# Design review: a helical minibinder for a TetR family protein

The target is a tetracycline repressor TetR C-terminal domain-containing protein from Actinomycetes. Its binding site is mostly helical, with a patch of leucine and valine side chains bordered by charged residues and small alanines.

Target sequence: MQALADEIGVDRKTLHYHVDSRATLLQLVAADTFRDAMRTHDFVDFDDWQTAVRSFAHITRDAVNAAGAWAGYVAIDSEDDLESVRPAEIAVERLVEAGLPVADAGRAIAMIAVLAFSSARDQLVSADHRHPQEQVLKDAIDRMPSDRFGLIRRLLGAGGPSLGSDEQFDFELRLIETGITYLLEQTAPIA

Starting binder, 93 residues: NPQVEEYKAAVNSLLMQGADAYEDWENADGDEEADAAARAAMSSVADDAYDLYREIKDYIETTPLSKADRREANNLKRISHDLHFLLMRVLAQ

In silico complex, binder last:
């Protein structure tokens, strides 16, 4: 969990190791906000891995979103708080109980964390406006003959992908859950 | 929602003021006047952050809000709260 969170933070930061003191305060506030959001969720007795995984995904997404405009500064670092990792521990535990090897459960949770971080930050960006690359793509395709890129034209005609939308995040979770189900069927014991 | 946008601007302003004051404090280098000014600035930001936290909290509790507006207002409330307590911890050193 810590290594995954460090990777996500590094991928999203625009700052280097030698950040100035000003950035340090912003990072500390973002870290406190993230940890507080991770800690404040009630324990829920999840018998099934599907609910545990979805709970982890939404808790993590909400915790990153809680940092608001400073979500790019969210990083999980050396200040350990075991209660803030509890949602991840529960989700991993339920996946292992369902039959996944521990390593695969960890990989699944790592992927979900990455998607949750990305979705939360996209909510902050996309609330206002179309992505500039979408308009560049639309303009380029409009210059092509109308019998080319028919599927992309239809997607752009529907207003394009909604960055950070609940619908996009839910679809991503459904794909992951389907993949986990497949893996569990492959590991079922021979009776 | 204009009120939530106003709170967002206020939270971001306090974060920037706090960051500036924190940098001034770290750069004071034994200059007693610079240290005192930076600590006063941090104290002022901490007080304002707590006031904003209470204001946003009361707004959430007394105003019908959409799901999206309630989520954003709660996030702003949490940030204001955590900015206050972070600065108080720094000032206690």
């Amino acid at each position: 969990m810590q290594a995954l969170a460090d990777e996500i933070g590094v991928d999203r930061k625009t700052l280097h190791y030698h950040v100035d003191s000003r950035a340090t305060l912003l990072q500390l506030v973002a870290a406190d906000t993230f940890r507080d959001a991770m800690r404040t969720h009630d324990f829920v007795d999840f018998d099934d891995w599907q609910t545990a995984v979805r709970s982890f995904a939404h808790i993590t997404r909400d915790a990153v979103n809680a940092a608001g405009a400073w979500a790019g500064y969210v990083a999980i670092d050396s200040e350990d708080d075991l209660e803030s990792v509890r949602p991840a521990e529960i989700a991993v535990e339920r996946l292992v109980e369902a039959g996944l090897p521990v390593a695969d459960a960890g990989r699944a949770i790592a992927m979900i964390a990455v998607l949750a971080f990305s979705s939360a930050r996209d909510q902050l960006v996309s609330a206002d406006h179309r992505h500039p690359q979408e308009q560049v793509l639309k303009d380029a395709i409009d210059r092509m003959p109308s019998d080319r890129f028919g599927l992309i034209r239809r997607l752009l005609g529907a207003g394009g992908p909604s960055l950070g939308s609940d619908e996009q995040f839910d679809f991503e979770l459904r794909l992951i859950e389907t993949g986990i189900t497949y893996l569990l069927e492959q590991t079922a014991p021979i009776a | 929602n204009p009120q939530v946008e106003e709170y967002k601007a206020a939270v971001n302003s306090l974060l920037m003021q706090g960051a500036d004051a924190y940098e001034d404090w770290e750069n004071a280098d034994g200059d007693e006047e610079a240290d005192a000014a930076a600590r006063a600035a941090m104290s002022s930001v901490a007080d304002d952050a707590y006031d904003l936290y209470r204001e946003i909290k009361d707004y959430i509790e007394t105003t019908p809000l959409s799901k999206a507006d309630r989520r954003e207002a709660n996030n702003l409330k949490r940030i204001s709260h955590d900015l206050h307590f972070l600065l108080m911890r720094v000032l206690a050193q």

The binder meets the site mainly through helices 1 and 3. All structures and binding changes here are computed predictions, not measurements. Each step modifies the parent sequence, meaning the best design up to that point, and is compared with it.

## Helix 3 and the neighboring helix 1 contact

Step 1 makes I79R, replacing a helix 3 isoleucine that rests against target Ala66. With the parent sequence as the baseline, the change lowers predicted affinity and is not kept. The variant has no reliable modelled placement. One possibility is that, in this sequence, arginine fails to repay the loss of a nonpolar contact.

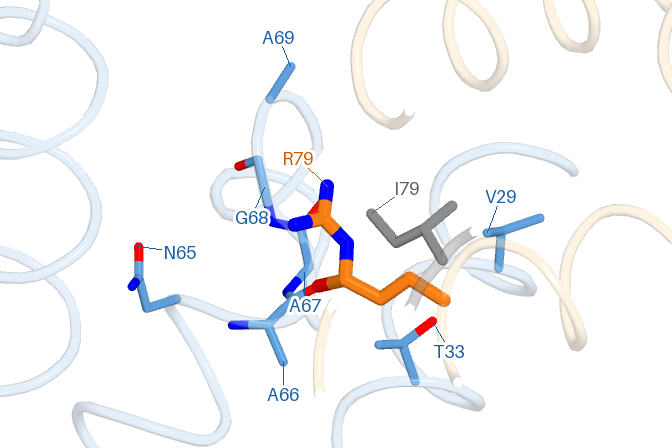
I79R near target Val29, Thr33, Asn65 and Ala66, with the old side chain gray, the new one orange and target residues blue. The close-ups each come from a single predicted structure, whose polar contacts are dashed; only those that persist from model to model count as bonds in the text.

Step 2 makes R78M next door, where the arginine lies against target Thr33 and Ala37. With this change engineered in, the target is expected to find the binder a tighter partner, and Met78 joins the parent sequence. Methionine touches the same residues. It probably supplies the flexible packing of the arginine stem without a charge that had no partner.

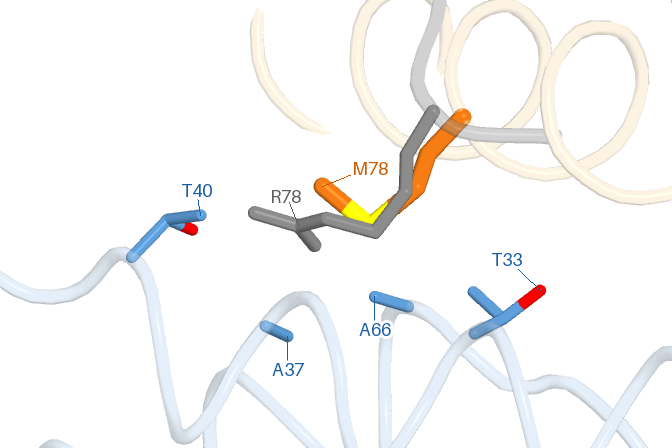
R78M beside target Thr33, Ala37, Thr40 and Ala66.

Step 3 combines Y22T and I79L. Binder Tyr22, on helix 1, lies against target Ser21 and Leu25, while binder Ile79 now only grazes target Val29, Thr33 and Ala66. According to the prediction, the pair makes the binder far worse at holding the target, and it is discarded. No dependable pose emerges. Losing the broad tyrosine ring is a plausible cause, though this step cannot separate the changes.

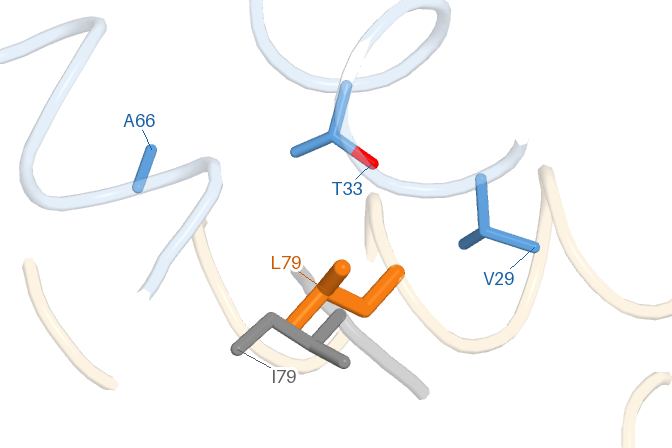
I79L, one of the paired changes, near target Val29, Thr33 and Ala66.

## Helix 3 at the acidic edge

Step 4 makes F85K, replacing a phenylalanine with no consistent target contact. Under this change, predicted affinity goes up, and Lys85 is carried forward. The lysine forms a salt bridge with target Asp36, suggesting that a long, positive side chain can use an acidic surface that offered the ring little.

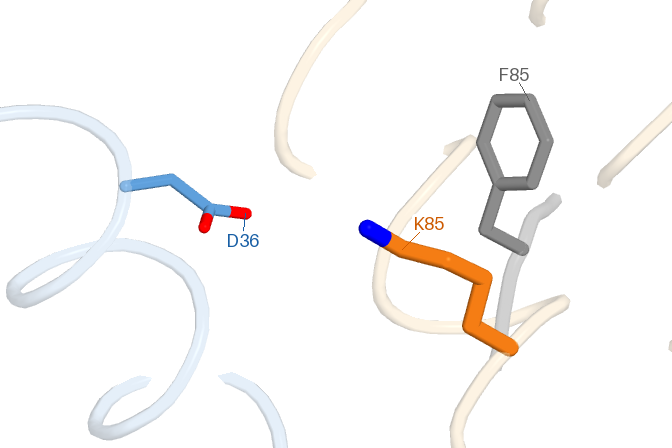
F85K beside target Asp36.

Step 5 makes K85E, reversing the charge that pairs with target Asp36. The variant is dropped, since it is predicted to bind worse. Glu85 finds no lasting partner, and a new contact between binder Met16 and target Trp70 does not compensate. Together, the two substitutions imply that position 85 benefits from positive charge, beyond simply being polar.

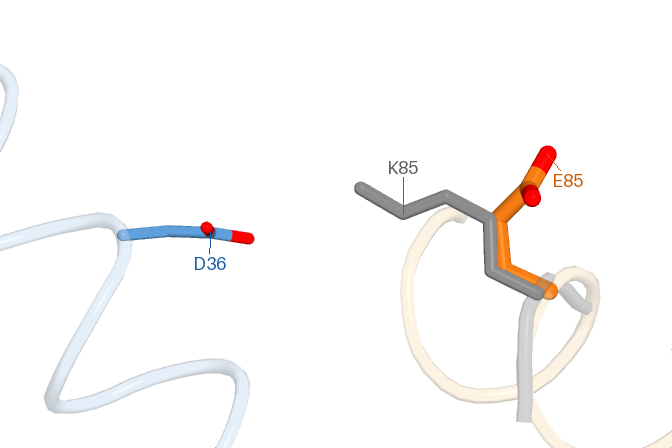
K85E beside target Asp36.

## Packing along helices 1 and 3

Step 6 makes A19G in helix 1, where the alanine nestles against target Arg22 and Leu26. Relative to the parent sequence, the change sharply lowers predicted affinity, so alanine stays. The modelled complex is too uncertain to interpret. Glycine removes the contacting methyl group and tends to loosen helices, and either effect could matter.

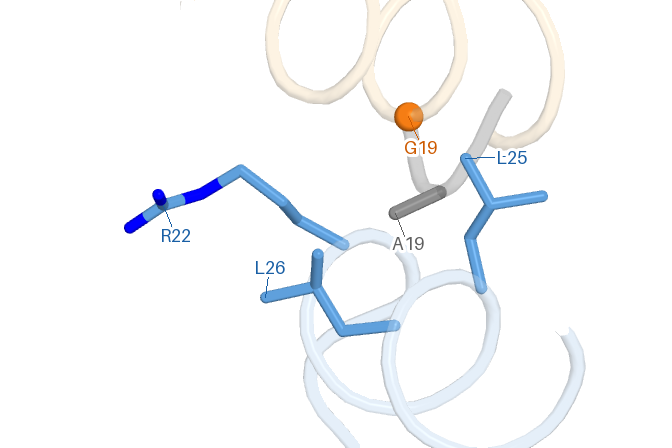
A19G near target Arg22, Leu25 and Leu26.

Step 7 makes I79L alone, at the isoleucine that skims target Val29, Thr33 and Ala66. The target is predicted to find this binder an essentially unchanged partner, and the parent sequence stands. Leu79 settles against target Thr33 and Ala67, but binder Met78 loses its contact with that threonine, perhaps an even trade. This also points toward Y22T as the liability in step 3, although that parent lacked Lys85.

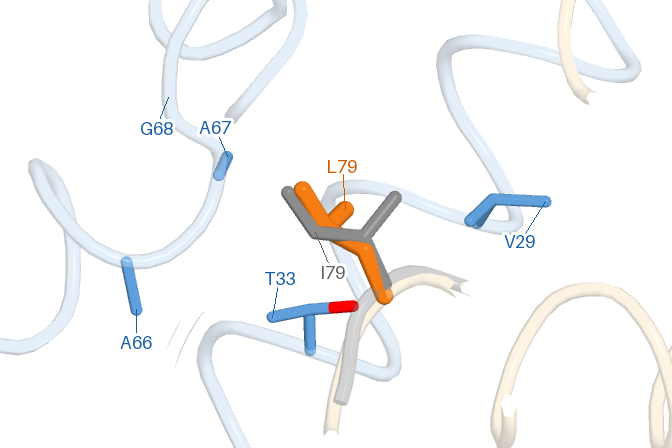
I79L among target Val29, Thr33, Ala66 and Ala67.

Step 8 makes M78Y, replacing the methionine that now lies across target Thr33, Asp36 and Ala37. The prediction has the binder becoming much worse at holding the target, so Met78 remains. Tyrosine only brushes target Thr33 and Thr40, while elsewhere binder Glu23 gains a salt bridge to target Arg22. The rigid ring apparently cannot follow a surface that both flexible side chains, arginine and methionine, could reach.

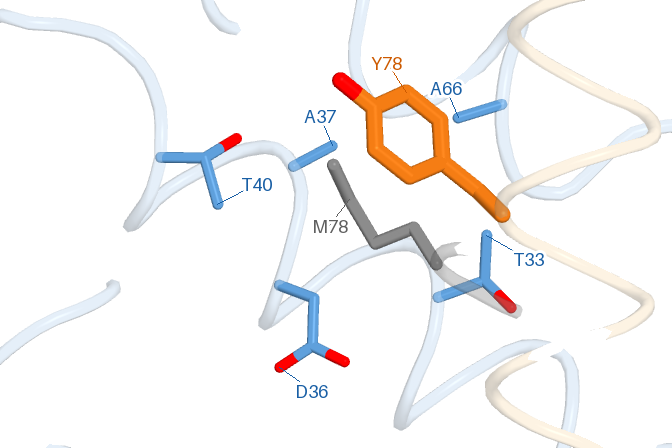
M78Y near target Thr33, Asp36, Ala37 and Thr40.

## The periphery and the nonpolar patch

Step 9 makes A9D at a helix 1 alanine with no persistent target contact. Computed affinity goes down steeply, and the change is rejected. Asp9 has no steady partner either, but the binder shifts and its Arg89 loses a salt bridge to target Asp32. Direct contacts do not explain the shift. Aspartate may disturb the helix or its packing within the binder.

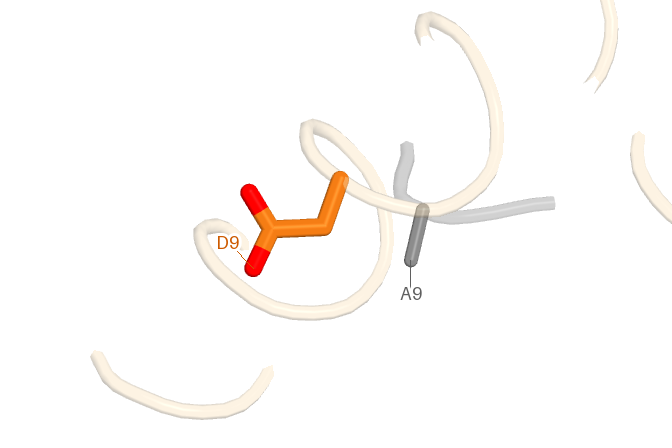
A9D, with no target residue close enough to be drawn.

Step 10 pairs R71V with L83D on helix 3. Binder Arg71 forms a salt bridge with target Asp62, and binder Leu83 lightly contacts target Leu25 and Val29. This variant is a drop, with far weaker predicted binding. It cannot be placed reliably on the target. Removing a charge pair and putting a carboxylate beside nonpolar residues could each be costly, and their shares are unknown.

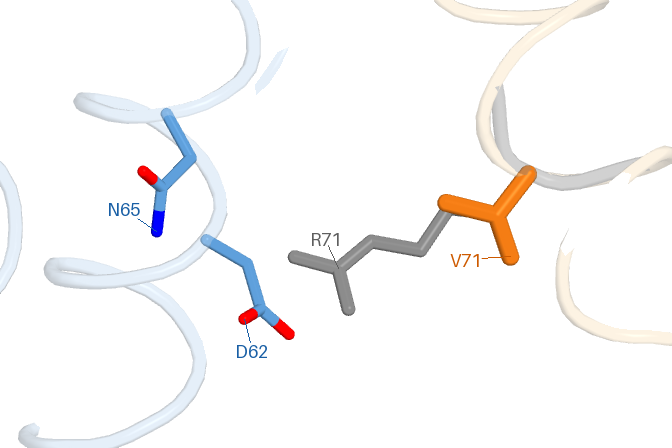
R71V near target Asp62 and Asn65, with the variant laid onto the parent's pose.

## Helix 1 around target Arg22

Step 11 makes E23N, shortening and neutralizing a glutamate that leans on target Arg22. Against the parent baseline, it greatly lowers predicted affinity and is set aside. No trustworthy pose is available to show why. Glutamate's reach, its charge near the arginine and its greater preference for helices may all contribute.

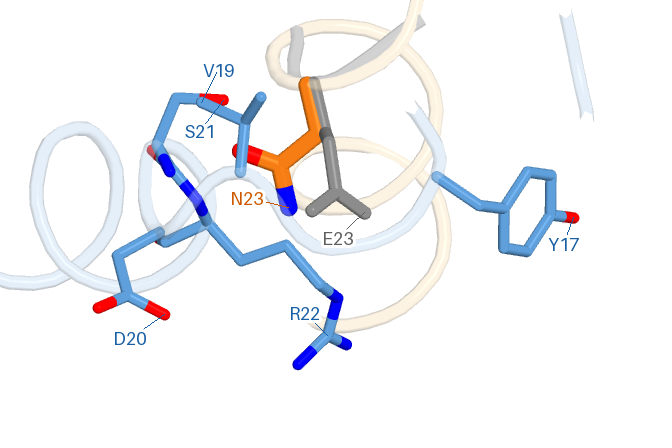
E23N near target Asp20, Ser21 and Arg22, with the variant laid onto the parent's pose.

Step 12 makes A19D at the alanine tucked against target Arg22 and Leu26. The target is expected to find this binder a much looser partner, and the change is not adopted. Asp19 presses against target Leu25 and Leu26 and hydrogen bonds to the former's backbone. Binder Leu87 gains contact with target Leu25, while binder Leu86 loses target Val29. Burying a charge among leucines probably costs more than the hydrogen bond returns. With the glycine result, this suggests that position 19 suits a small nonpolar side chain.

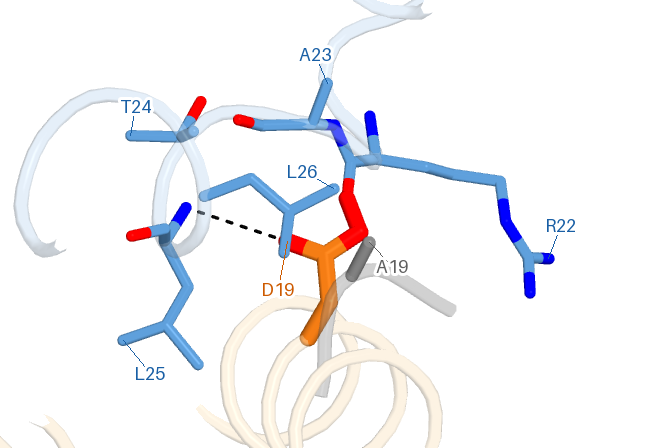
A19D among target Arg22, Thr24, Leu25 and Leu26.

Step 13 combines E23L and L87Y. Binder Glu23 rests on target Arg22, and binder Leu87, on helix 3, just reaches target Leu25. According to the prediction, the pair leaves the binder far less able to hold the target, so neither is retained. The bound arrangement is uncertain. Leucine favors helices, so a cause shared with step 11 could be the lost charge, but the bulkier Tyr87 could also be responsible.

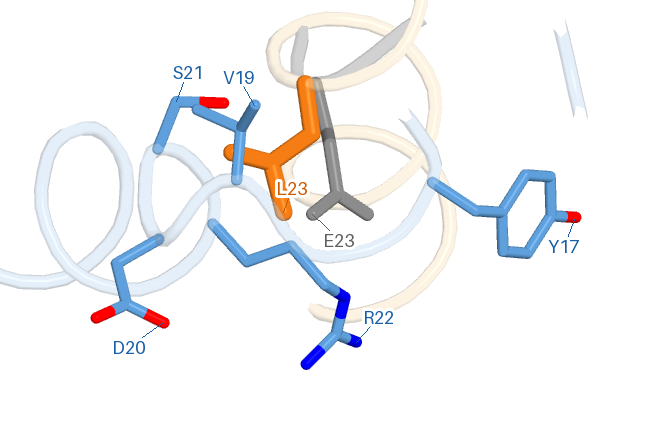
E23L near target Asp20, Ser21 and Arg22, with the variant laid onto the parent's pose.

## Helix 3 around target Thr33

Step 14 makes D82S. The binder's aspartate touches target Asp32 and hydrogen bonds to the side chain and backbone of target Thr33, while sitting near target Asp36. Under D82S, modelled affinity goes up, and Ser82 enters the parent sequence. Serine keeps the bonds to target Thr33 and adds one to target Asp32. Binder Lys85 takes over from binder Arg89 as that aspartate's salt bridge partner, though it also approaches the positive target Arg39. The likely benefit is keeping the hydrogen bonds while removing a negative charge from an acidic neighborhood.

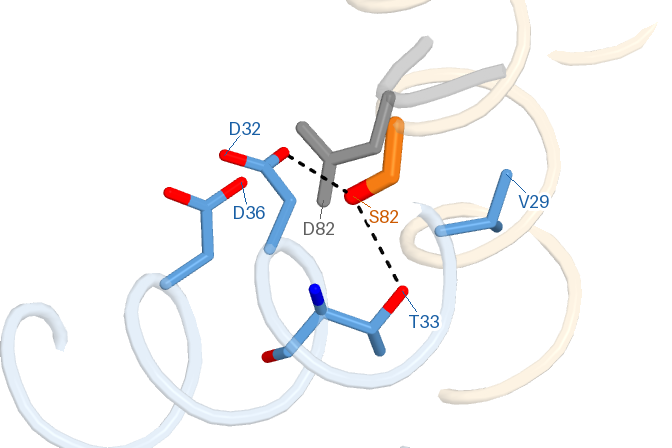
D82S among target Val29, Asp32, Thr33 and Asp36.

## The flanks of the interface

Step 15 makes E26V on helix 1, where the glutamate hydrogen bonds to target Ser21. The variant shows no clear gain or loss in predicted binding, and the parent sequence is unchanged. Valine rests against target His16 and Ser21, so the new packing seems roughly to replace the lost bond.

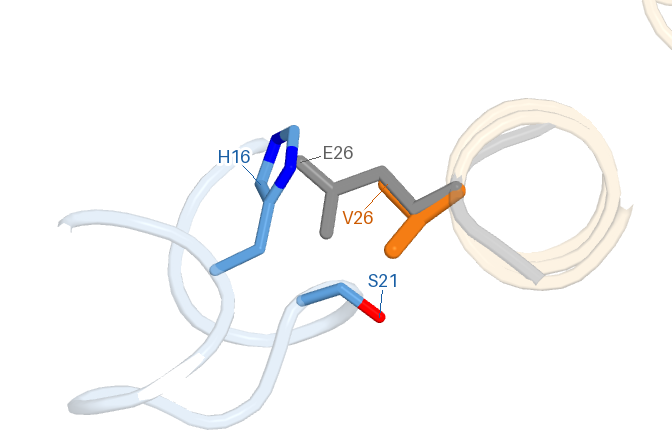
E26V beside target His16 and Ser21, with the old binder laid onto the new pose.

Step 16 pairs D20E with E26N. Binder Asp20 forms a salt bridge with target Arg22, and binder Glu26 bonds to target Ser21. The pair keeps predicted affinity near the parent baseline and is not carried forward. Glu20 only grazes target Arg22, and Asn26 makes glancing contact with target Arg12, His16 and Ser21. Binder Glu23 gains a salt bridge to target Arg22, which may compensate, although it also sits close to the negative target Asp20.

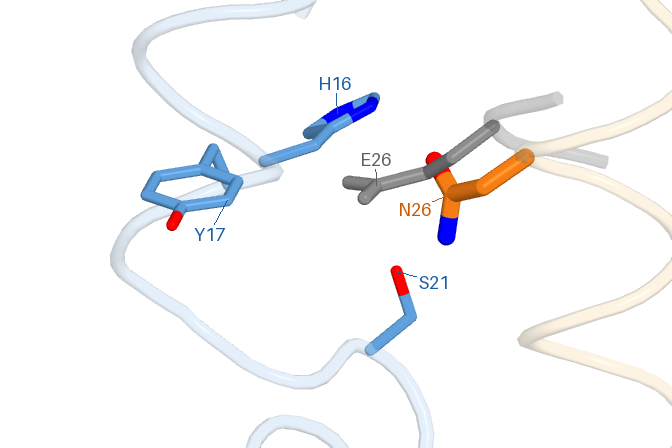
E26N near target His16, Tyr17 and Ser21.

Step 17 combines E26V and I79R, replacing the glutamate bonded to target Ser21 and the isoleucine that skims target Val29, Thr33 and Ala66. With both engineered in, the target is predicted to find the binder a tighter partner, and both are kept. Val26 again lies against target His16 and Ser21, while Arg79 hydrogen bonds to the backbone of target Asn65 and Ala66. Arginine is well suited to reaching carbonyls exposed near the end of a helix.

Because E26V alone is neutral in this parent, Arg79 appears to contribute, by itself or together with Val26. Yet I79R is unfavorable in step 1. The intervening changes at binder positions 78, 82 and 85, or Val26 itself, may let it sit differently, but no variant shows which.

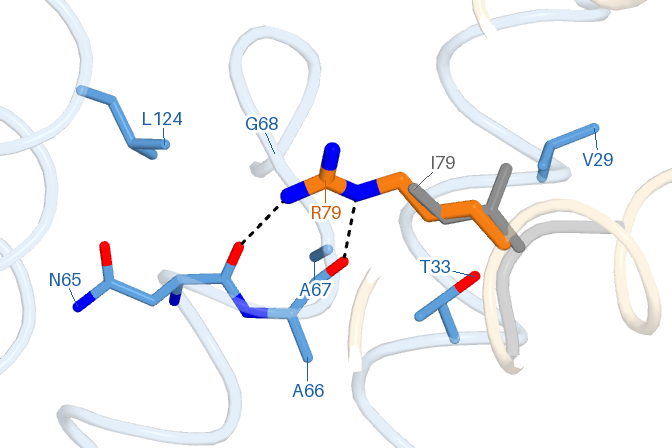
I79R near target Thr33, Asn65, Ala66 and Ala67.

## The whole interface

The best design comes from step 17 and carries E26V, R78M, I79R, D82S and F85K. Its predicted binding is far better than that of the start, and its interface is modelled with confidence.

Final sequence: NPQVEEYKAAVNSLLMQGADAYEDWVNADGDEEADAAARAAMSSVADDAYDLYREIKDYIETTPLSKADRREANNLKMRSHSLHKLLMRVLAQ

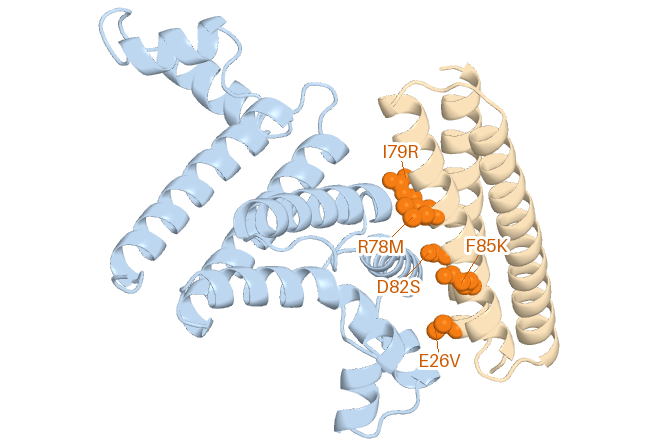
The final complex, with the target pale blue, the binder pale orange and side chains that differ from the start as orange spheres.

The predictions favor a nonpolar center, with binder Leu15, Met16, Ala19, Leu83, Leu86 and Leu87 covering target Leu25, Leu26, Leu28 and Val29. On helix 1, they prefer alanine at position 19 to glycine or aspartate, and glutamate at 23 beside target Arg22. Binder Tyr22, which lies on target Leu25 and now bonds to target His16, is probably worth preserving. Position 26 is more permissive.

On helix 3, they favor flexible, nonpolar methionine at 78, a small neutral hydrogen bonding residue at 82, and a positive charge at 85 facing target Asp32 and Asp36. Arginine at 79 is favored only in the later sequence, alongside Val26. Salt bridges from binder Asp20, Asp35 and Arg71 to target Arg22, Lys13 and Asp62, respectively, line the rim, though none is tested alone.

The predictions argue against a bulky ring at binder position 78, negative charge facing the acidic edge, and carboxylates against the leucine patch. They also disfavor aspartate at position 9, even though that position makes no steady contact with the target.